# Reading a binding site edit by edit: a minibinder against a cyclophilin-like domain

A tryptophan on a strand gives this site its character: broad, flat and aromatic, it offers a nonpolar surface to a binder, while arginines nearby ask for negative charge. It belongs to the Cyclophilin TM1367-like domain-containing protein, our target.

Target sequence: MGKSIRIVSKGVVVEGRLNDSKTASEIEKLIPLVGRARTWGDEIYFPIPLDREIENGKETVEKGDIGYWPPGRALCLFFGPTPISAPGEIRPAGPVSVVGEMSGDLSALKNVKDGDEVKVEFAD

The binder is an 81-residue minibinder whose two helices face the target.

Starting binder sequence: QEEEEEEEEELSEEELEDLLEDIAMPLVMAARLFELLVEYFRSGEFGDSEMVRRIFEAMRQQLRKAMELYREYIRKAREAQ

Modelled complex:
Amino acid sequence: MGKSIRIVSKGVVVEGRLNDSKTASEIEKLIPLVGRARTWGDEIYFPIPLDREIENGKETVEKGDIGYWPPGRALCLFFGPTPISAPGEIRPAGPVSVVGEMSGDLSALKNVKDGDEVKVEFAD
Amino acid sequence: QEEEEEEEEELSEEELEDLLEDIAMPLVMAARLFELLVEYFRSGEFGDSEMVRRIFEAMRQQLRKAMELYREYIRKAREAQ
Repeated sequence: MGKSIRIVSKGVVVEGRLNDSKTASEIEKLIPLVGRARTWGDEIYFPIPLDREIENGKETVEKGDIGYWPPGRALCLFFGPTPISAPGEIRPAGPVSVVGEMSGDLSALKNVKDGDEVKVEFAD
Repeated sequence: QEEEEEEEEELSEEELEDLLEDIAMPLVMAARLFELLVEYFRSGEFGDSEMVRRIFEAMRQQLRKAMELYREYIRKAREAQ
């Protein structure tokens, strides 16, 4: 039901899919998104032009989750532990709205560096 | 023969906003991590737990990042003069 997307940064391409949440529907309207990557452990995040309150907030997420973090107005890409994750968990700095998931080889996202351009576009 | 210094044009409004957002993001991260630390202490768990140390270090990293971006912003502003 949700839209297929791709996340592109410096030759890294990752497939994803938005879910049916209200936050995801608002993000869909903003695609294509372009930002400058911020890395935080095995998380990439960047601000997007959306100001929305938390929706079904998650204190921990799963590998591959795409989140929206209201304090930073940021789209978040989780592909492994953050600096505050305990072993076996992926913990954002605060609750996130899960808006979708990525699939495929997520390890390629480890090659994205702070400041690299990140694009989110519809997959076709 | 040329002693005159050419005045540099200032950053566009969009460029200034982008630079300020770049500085603000790590500060927002640090503020949220601080709130998480306060919640931990209010729970009655004190001392040298590993989670407390991770949060402090993550905050330190974010503050360092914010300061580096601020220094870069100031340097660019000086170059524009």

The tryptophan is target W40. In the starting model, binder M29 and L33, on helix 1, rest against it. Around it lie target Y45, P47, W69 and P71, the loop residues I84 and A93, and the arginines R36 and R38, which pair with binder D22. On helix 2, binder R54 reaches I84 and S85, and K65 pairs with target D114.

The structures here are computed, and so is every verdict on binding, which rests on how a structure prediction model rates the interface; nothing is measured. Each mutant is compared with the parent sequence, the best design so far. Edits are carried forward only when the prediction improves.

## M29A + L36M + I55V

M29 touches target W40, Y45, W69 and A93. L36, further along helix 1, lightly meets I84 and A93, and helix 2's I55 lightly meets I84. All three edits keep the side chains nonpolar, but alanine is much smaller.

The modelled interaction gets far weaker. The model no longer places the binder reliably, so there are no new contacts to interpret. Lost bulk at position 29 may contribute, but the three edits are not separated.

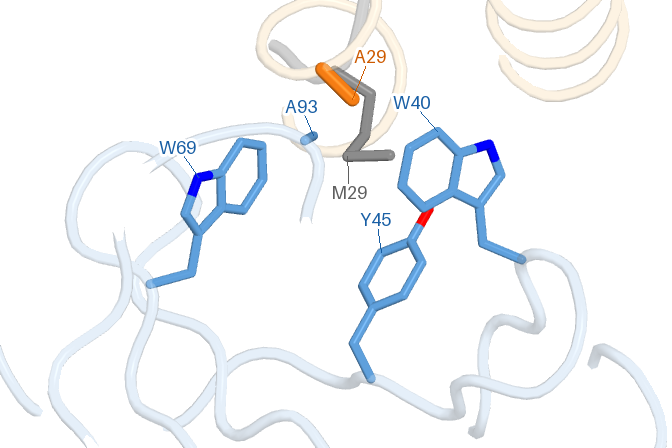
M29A near target W40, Y45, W69 and A93, with the old side chain gray, the new one orange and the target's residues blue. Throughout, dashed lines are the polar contacts of just the one model drawn; only those that persist from model to model count as bonds in the text.

## M29Y

Here the same methionine, with the same four target neighbors, becomes tyrosine: larger, aromatic and carrying a hydroxyl.

Once more the modelled interaction is much weaker, and the placement is unreliable. This edit stands alone, so the drop belongs to it. A rigid ring probably fits this spot less well than flexible methionine.

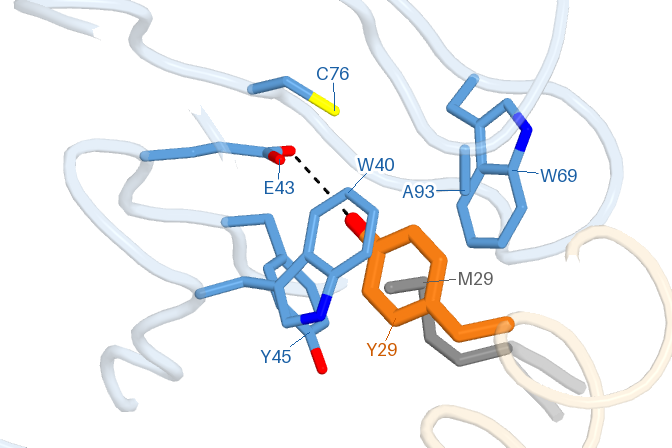
M29Y with target W40, E43, Y45, W69, C76 and A93.

## R32M + M51F

R32, on helix 1, lies against target W69, A93 and G94. M51, on helix 2, makes slight contact with I84. One edit trades charge for a nonpolar chain; the other brings in an aromatic ring.

The modelled interaction gets stronger, and both edits join the parent sequence. M32 now meets W69 and P71, while F51 only brushes R91. R54 loses its hydrogen bond to the backbone of S85. A nonpolar chain plausibly suits W69 and P71 better than a charged one, though the pair was not split.

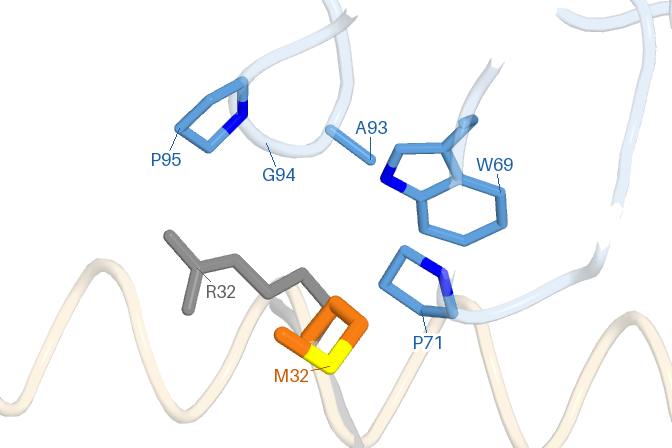
R32M with target W69, P71, A93, G94 and P95.

## E17R

E17 sits on helix 1 without a lasting contact to the target. The edit reverses its charge.

This mutant is predicted to bind more strongly, so R17 enters the parent sequence. Yet R17 makes no lasting contact either, and the contacts do not explain the gain.

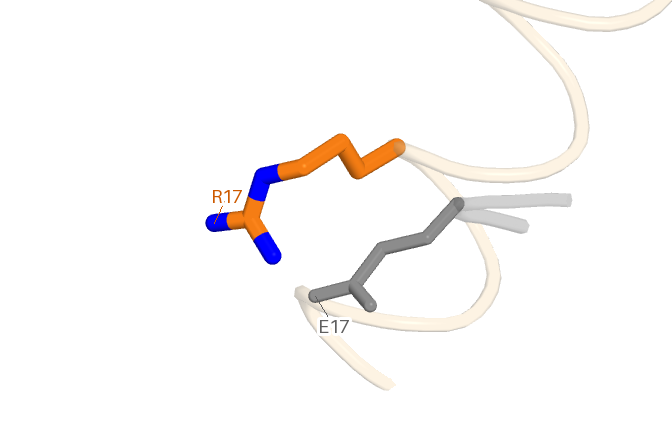
E17R, with no target residue close enough to be drawn.

## L33I + R54I + K65E

L33 now touches target W40, I84 and A93. R54 hydrogen-bonds to the backbone of I84 and lies along I84, S85 and A86, while K65 keeps its salt bridge with D114. The edits reshape one nonpolar chain, remove one charge and reverse another.

The modelled interaction gets weaker. I33 keeps only W40, and I54 keeps only I84. E65 pairs with R38 but sits near the like-charged D114. Lost contacts and that repulsion may both matter; their shares are unknown.

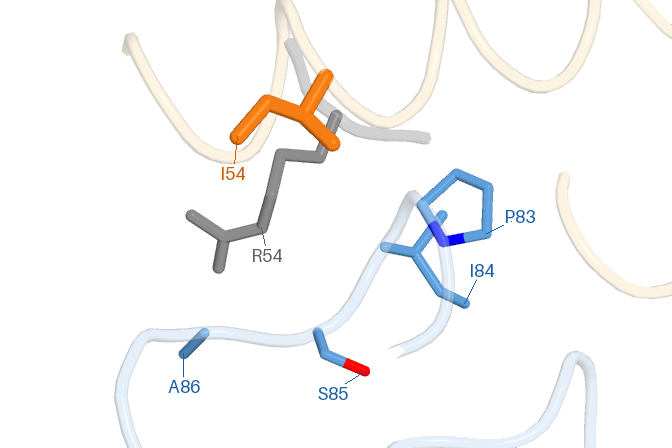
R54I with target P83, I84, S85 and A86.

## P26A + F46G + Q62E

P26 on helix 1 and F46 in the loop between the helices have no lasting target contacts. Q62, on helix 2, lightly meets W40 and Y45. The edits remove a proline from a helix, put glycine in a loop, and add a negative charge.

A stronger modelled interaction follows, and all three edits are carried forward. E62 hydrogen-bonds to W40, A26 grazes R38, and G46 stays clear of the target. Elsewhere, D18 gains a salt bridge and a backbone hydrogen bond to R36, while K65 loses D114. The added polar contacts fit the gain, but no single edit can claim it.

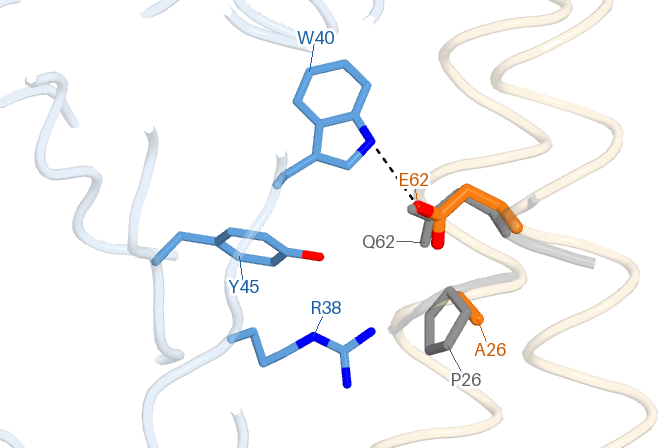
Q62E and P26A with target R38, W40 and Y45.

## S49P + I55L

Both positions are on helix 2. S49 has no lasting target contact; I55 lies against I84. Proline is a risky guest in many helices, whereas leucine is a close relative of isoleucine.

The modelled interaction is essentially unchanged, so the parent sequence stays. L55 still meets I84, P49 touches nothing, and R54 gains a hydrogen bond to the backbone of S85. Similar size and polarity at position 55 fit the flat result.

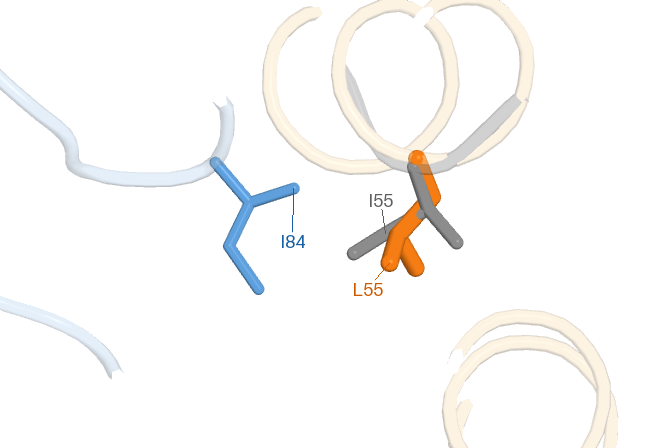
I55L with target I84.

## D22N + L33Q + L36Y

D22 forms salt bridges with target R36 and R38. L33 touches W40, I84 and A93, and L36 lies on A93. The edits remove a charge, make a nonpolar chain polar, and add an aromatic ring with a hydroxyl.

The modelled interaction becomes much weaker. N22 keeps a hydrogen bond to R38, Q33 holds only W40, and Y36 meets I84 and R91. D18 loses R36 altogether, while K65 regains D114 and both M25 and A58 find new neighbors. Lost charge pairing is a likely factor, though three edits share the result.

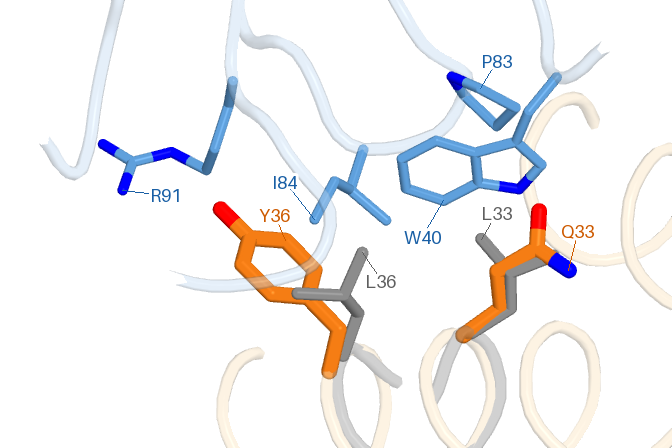
L33Q and L36Y with target W40, P83, I84 and R91, the old binder laid onto the new pose.

## A26V + A58F

A26 grazes target R38 from helix 1; A58 lightly meets W40 and I84 from helix 2. Both edits add nonpolar bulk.

The result is a far weaker modelled interaction. F58 does gain P83, and V26 still grazes R38. But D22 loses its salt bridge with R38, M29 loses W69 and L33 loses I84. The added bulk may push better contacts out of place; which edit does so is unclear.

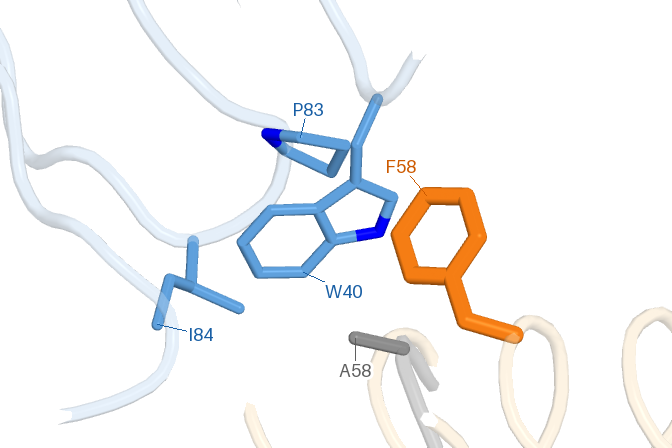
A58F with target W40, P83 and I84.

## L33A

This mutant tests L33 alone, cutting back the side chain that touches W40, I84 and A93.

Its modelled interaction is far weaker than the parent's. A33 has no lasting target contact, and neighboring L36 loses A93. Alanine is probably too short to cover the nonpolar surface that leucine covers.

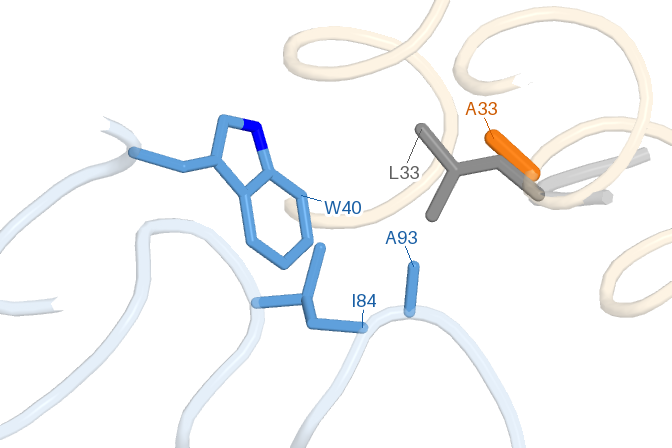
L33A with target W40, I84 and A93.

## D22E + E62P

D22 pairs with R36 and R38, and E62 hydrogen-bonds to W40. The first edit keeps the charge on a longer chain; the second places a proline within helix 2.

Prediction puts this mutant far below the parent, with no dependable placement to inspect. Proline tends to disturb helices and cannot supply E62's acidic side chain, so it is a reasonable suspect. The longer acid has no test of its own.

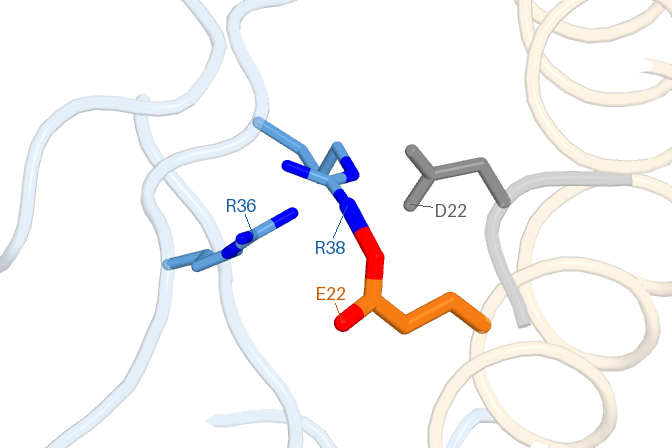
D22E with target R36 and R38.

## E9I + M25E + A77V

M25, on helix 1, touches target R38, Y45, P47 and G72. E9 and A77 have no lasting target contacts. The edits put a charge at position 25 and nonpolar chains at the other two.

The modelled interaction gets much weaker. E25 keeps R38 but gives up Y45, P47 and G72, and D18 loses its backbone hydrogen bond to R36. I9 and V77 remain without contacts. A charged chain likely suits that nonpolar patch poorly, even beside an arginine.

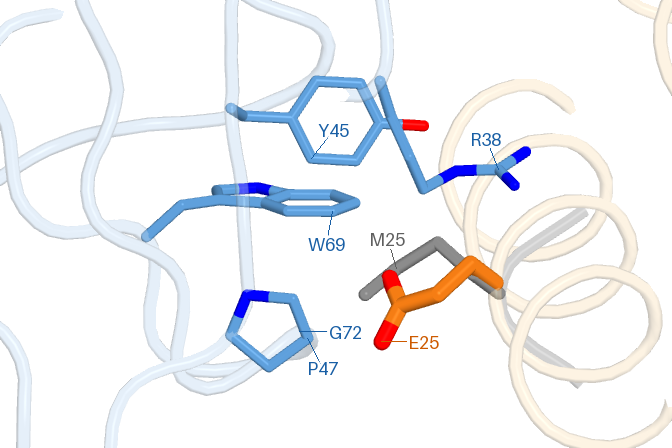
M25E with target R38, Y45, P47, W69 and G72.

## E21A + D22N + M25F

E21 now forms a salt bridge with R36, D22 pairs with R36 and R38, and M25 keeps its four neighbors. Two edits remove negative charges; the third introduces a ring.

Again the modelled interaction is much weaker. F25 retains M25's contacts and adds W69, yet A21 touches nothing and N22 only hydrogen-bonds to R38. D18 loses its backbone hydrogen bond and packing against R36, and M29 loses Y45. Fewer acids facing the arginines is the likelier cause, though the ring is not cleared.

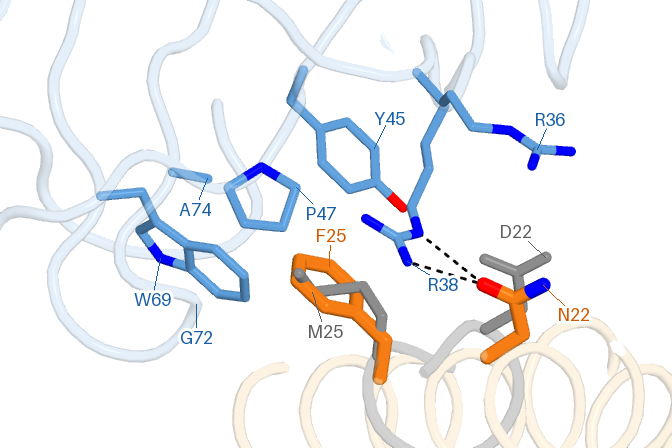
M25F and D22N with target R36, R38, Y45, P47, W69, G72 and A74.

## D18T + D22S + L36F

D18 holds R36 through a salt bridge and a backbone hydrogen bond, D22 pairs with both arginines, and L36 rests on A93. Two acids become small, uncharged polar residues, and leucine becomes a larger aromatic.

The modelled interaction drops by a wide margin. T18 only skims R36, and S22 hydrogen-bonds to R38. F36 keeps A93 and adds I84, while L33 loses A93 and R54 loses its packing on I84. Hydrogen bonds apparently do not make up for the missing charges.

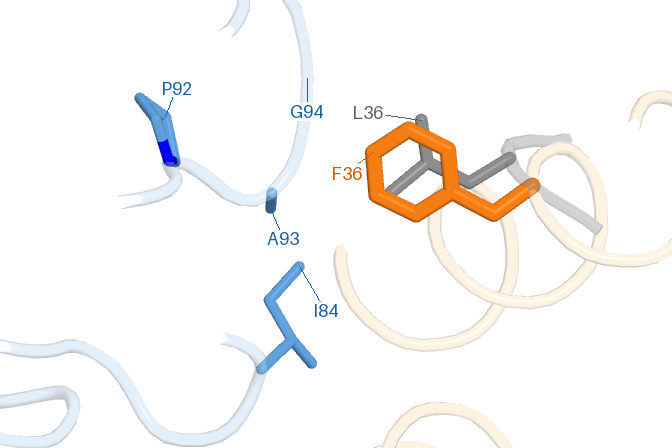
L36F with target I84, P92, A93 and G94.

## M67A

M67 is on helix 2, without a lasting target contact. The edit shortens it.

The modelled interaction stays about level, and the parent sequence is kept. A67 touches nothing either, which fits a position with little direct role.

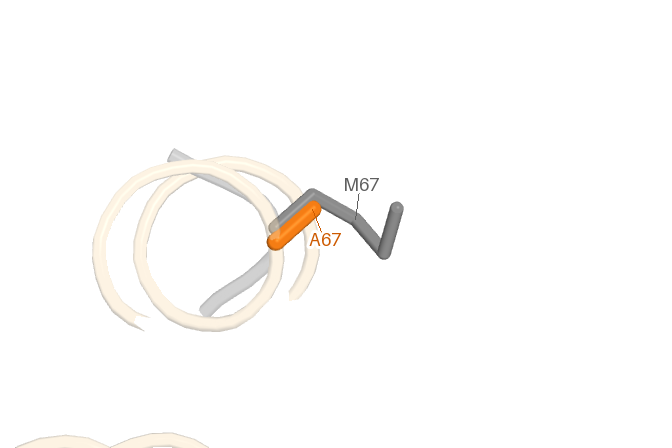
M67A, with no target residue close enough to be drawn.

## M29Q + L36K + F51L

M29 still touches W40, Y45, W69 and A93; L36 rests on A93, and F51 brushes R91. Glutamine is polar, lysine is charged, and leucine replaces a ring.

This time the modelled interaction gets weaker, though not drastically. Q29 keeps W40 and W69 but loses Y45 and A93. K36 pairs with target E59 and meets I84, but lies near the like-charged R91. L51 lightly meets I84. Polarity in a nonpolar pocket is a plausible cost, shared among three edits.

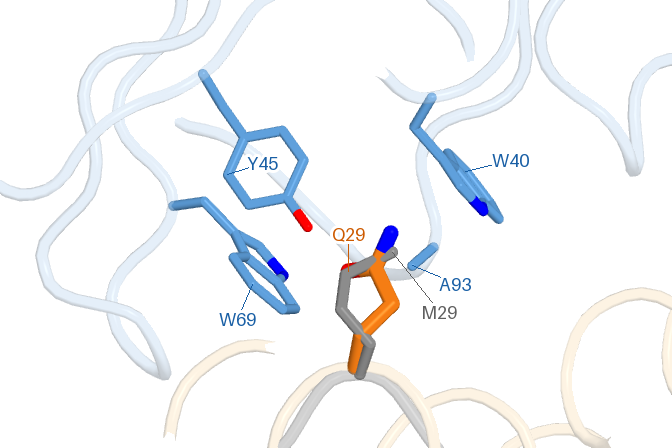
M29Q with target W40, Y45, W69 and A93.

## D22K

D22, with its salt bridges to R36 and R38, changes alone, from negative to positive.

The modelled interaction becomes far weaker. K22 merely grazes R38, and D18 loses all its contacts with R36. Like charges repel, so a lysine facing two arginines is a likely cause.

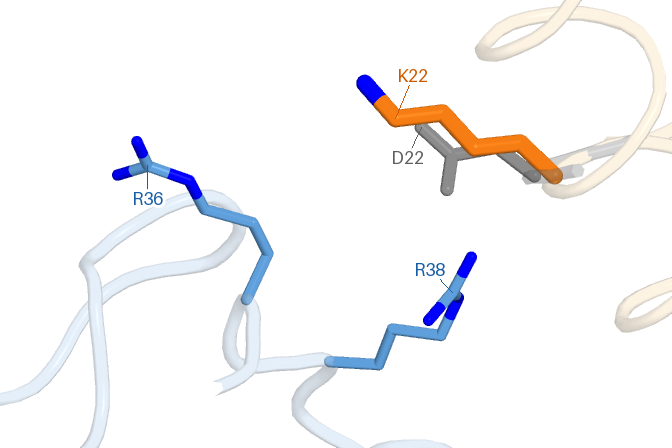
D22K with target R36 and R38.

## I55L

I55, resting on I84 from helix 2, changes to leucine, now without a companion edit.

There is no real shift in the modelled interaction. L55 keeps I84, as expected of a nonpolar chain of the same size.

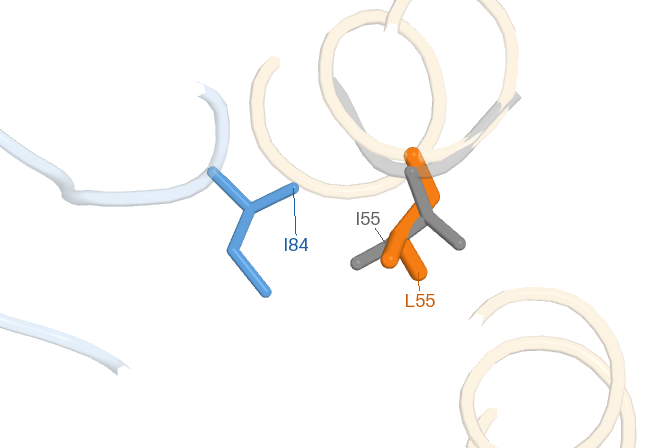
I55L with target I84.

## E21R + R54H + E62L

E21 pairs with R36, R54 holds the loop at I84, S85 and A86, and E62 hydrogen-bonds to W40. The edits reverse one charge, shorten a basic chain and replace an acid with a nonpolar residue.

The modelled interaction is much weaker, and the binder adopts a different pose. H54 now hydrogen-bonds to the backbone of P70 and P71 and lies on R73; R21 and L62 have no lasting contacts. Losing two acids and the loop anchor may all contribute.

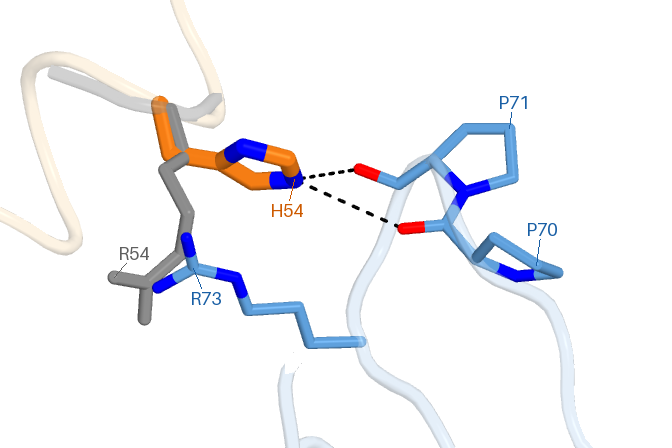
R54H with target P70, P71 and R73, the old binder laid onto the new pose.

## The best design and what this target wants

The best design carries R32M, M51F, E17R, P26A, F46G and Q62E. It is predicted to bind far better than the starting design, with a confidently modelled interface.

Best binder sequence: QEEEEEEEEELSEEELRDLLEDIAMALVMAAMLFELLVEYFRSGEGGDSEFVRRIFEAMRQELRKAMELYREYIRKAREAQ

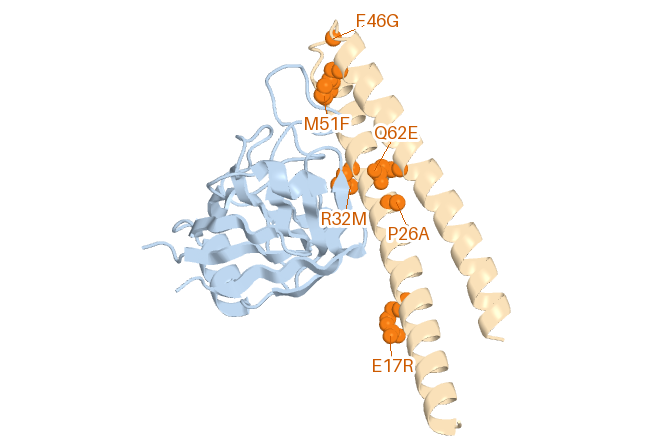
The whole final complex, with the target pale blue, the binder pale orange and the side chains that differ from the start as orange spheres.

The predictions favor a nonpolar stripe along helix 1. M25, M29, M32 and L33 cover target Y45, P47, W40, W69, P71, I84 and A93. The clearest evidence is at positions 29 and 33, where tyrosine and alanine, respectively, fail alone. Flexible or branched nonpolar chains look best there; polar, charged or undersized replacements are best avoided. L36 adds a contact with A93, but its variants never appear alone.

Beside the stripe, the predictions favor acids at D18, E21 and D22 facing target R36 and R38. Position 22 is the firmest case, since lysine alone is costly. The losses seen with neutral replacements agree, but always in company.

On helix 2, R54 appears useful for holding the I84 to A86 loop, and E62 for reaching W40, though neither is isolated. Position 55 accepts isoleucine or leucine against I84. Extra bulk at positions 26 and 58 calls for caution, as does proline at 62. Finally, E17R is a reminder that a predicted gain can come without any contact to explain it.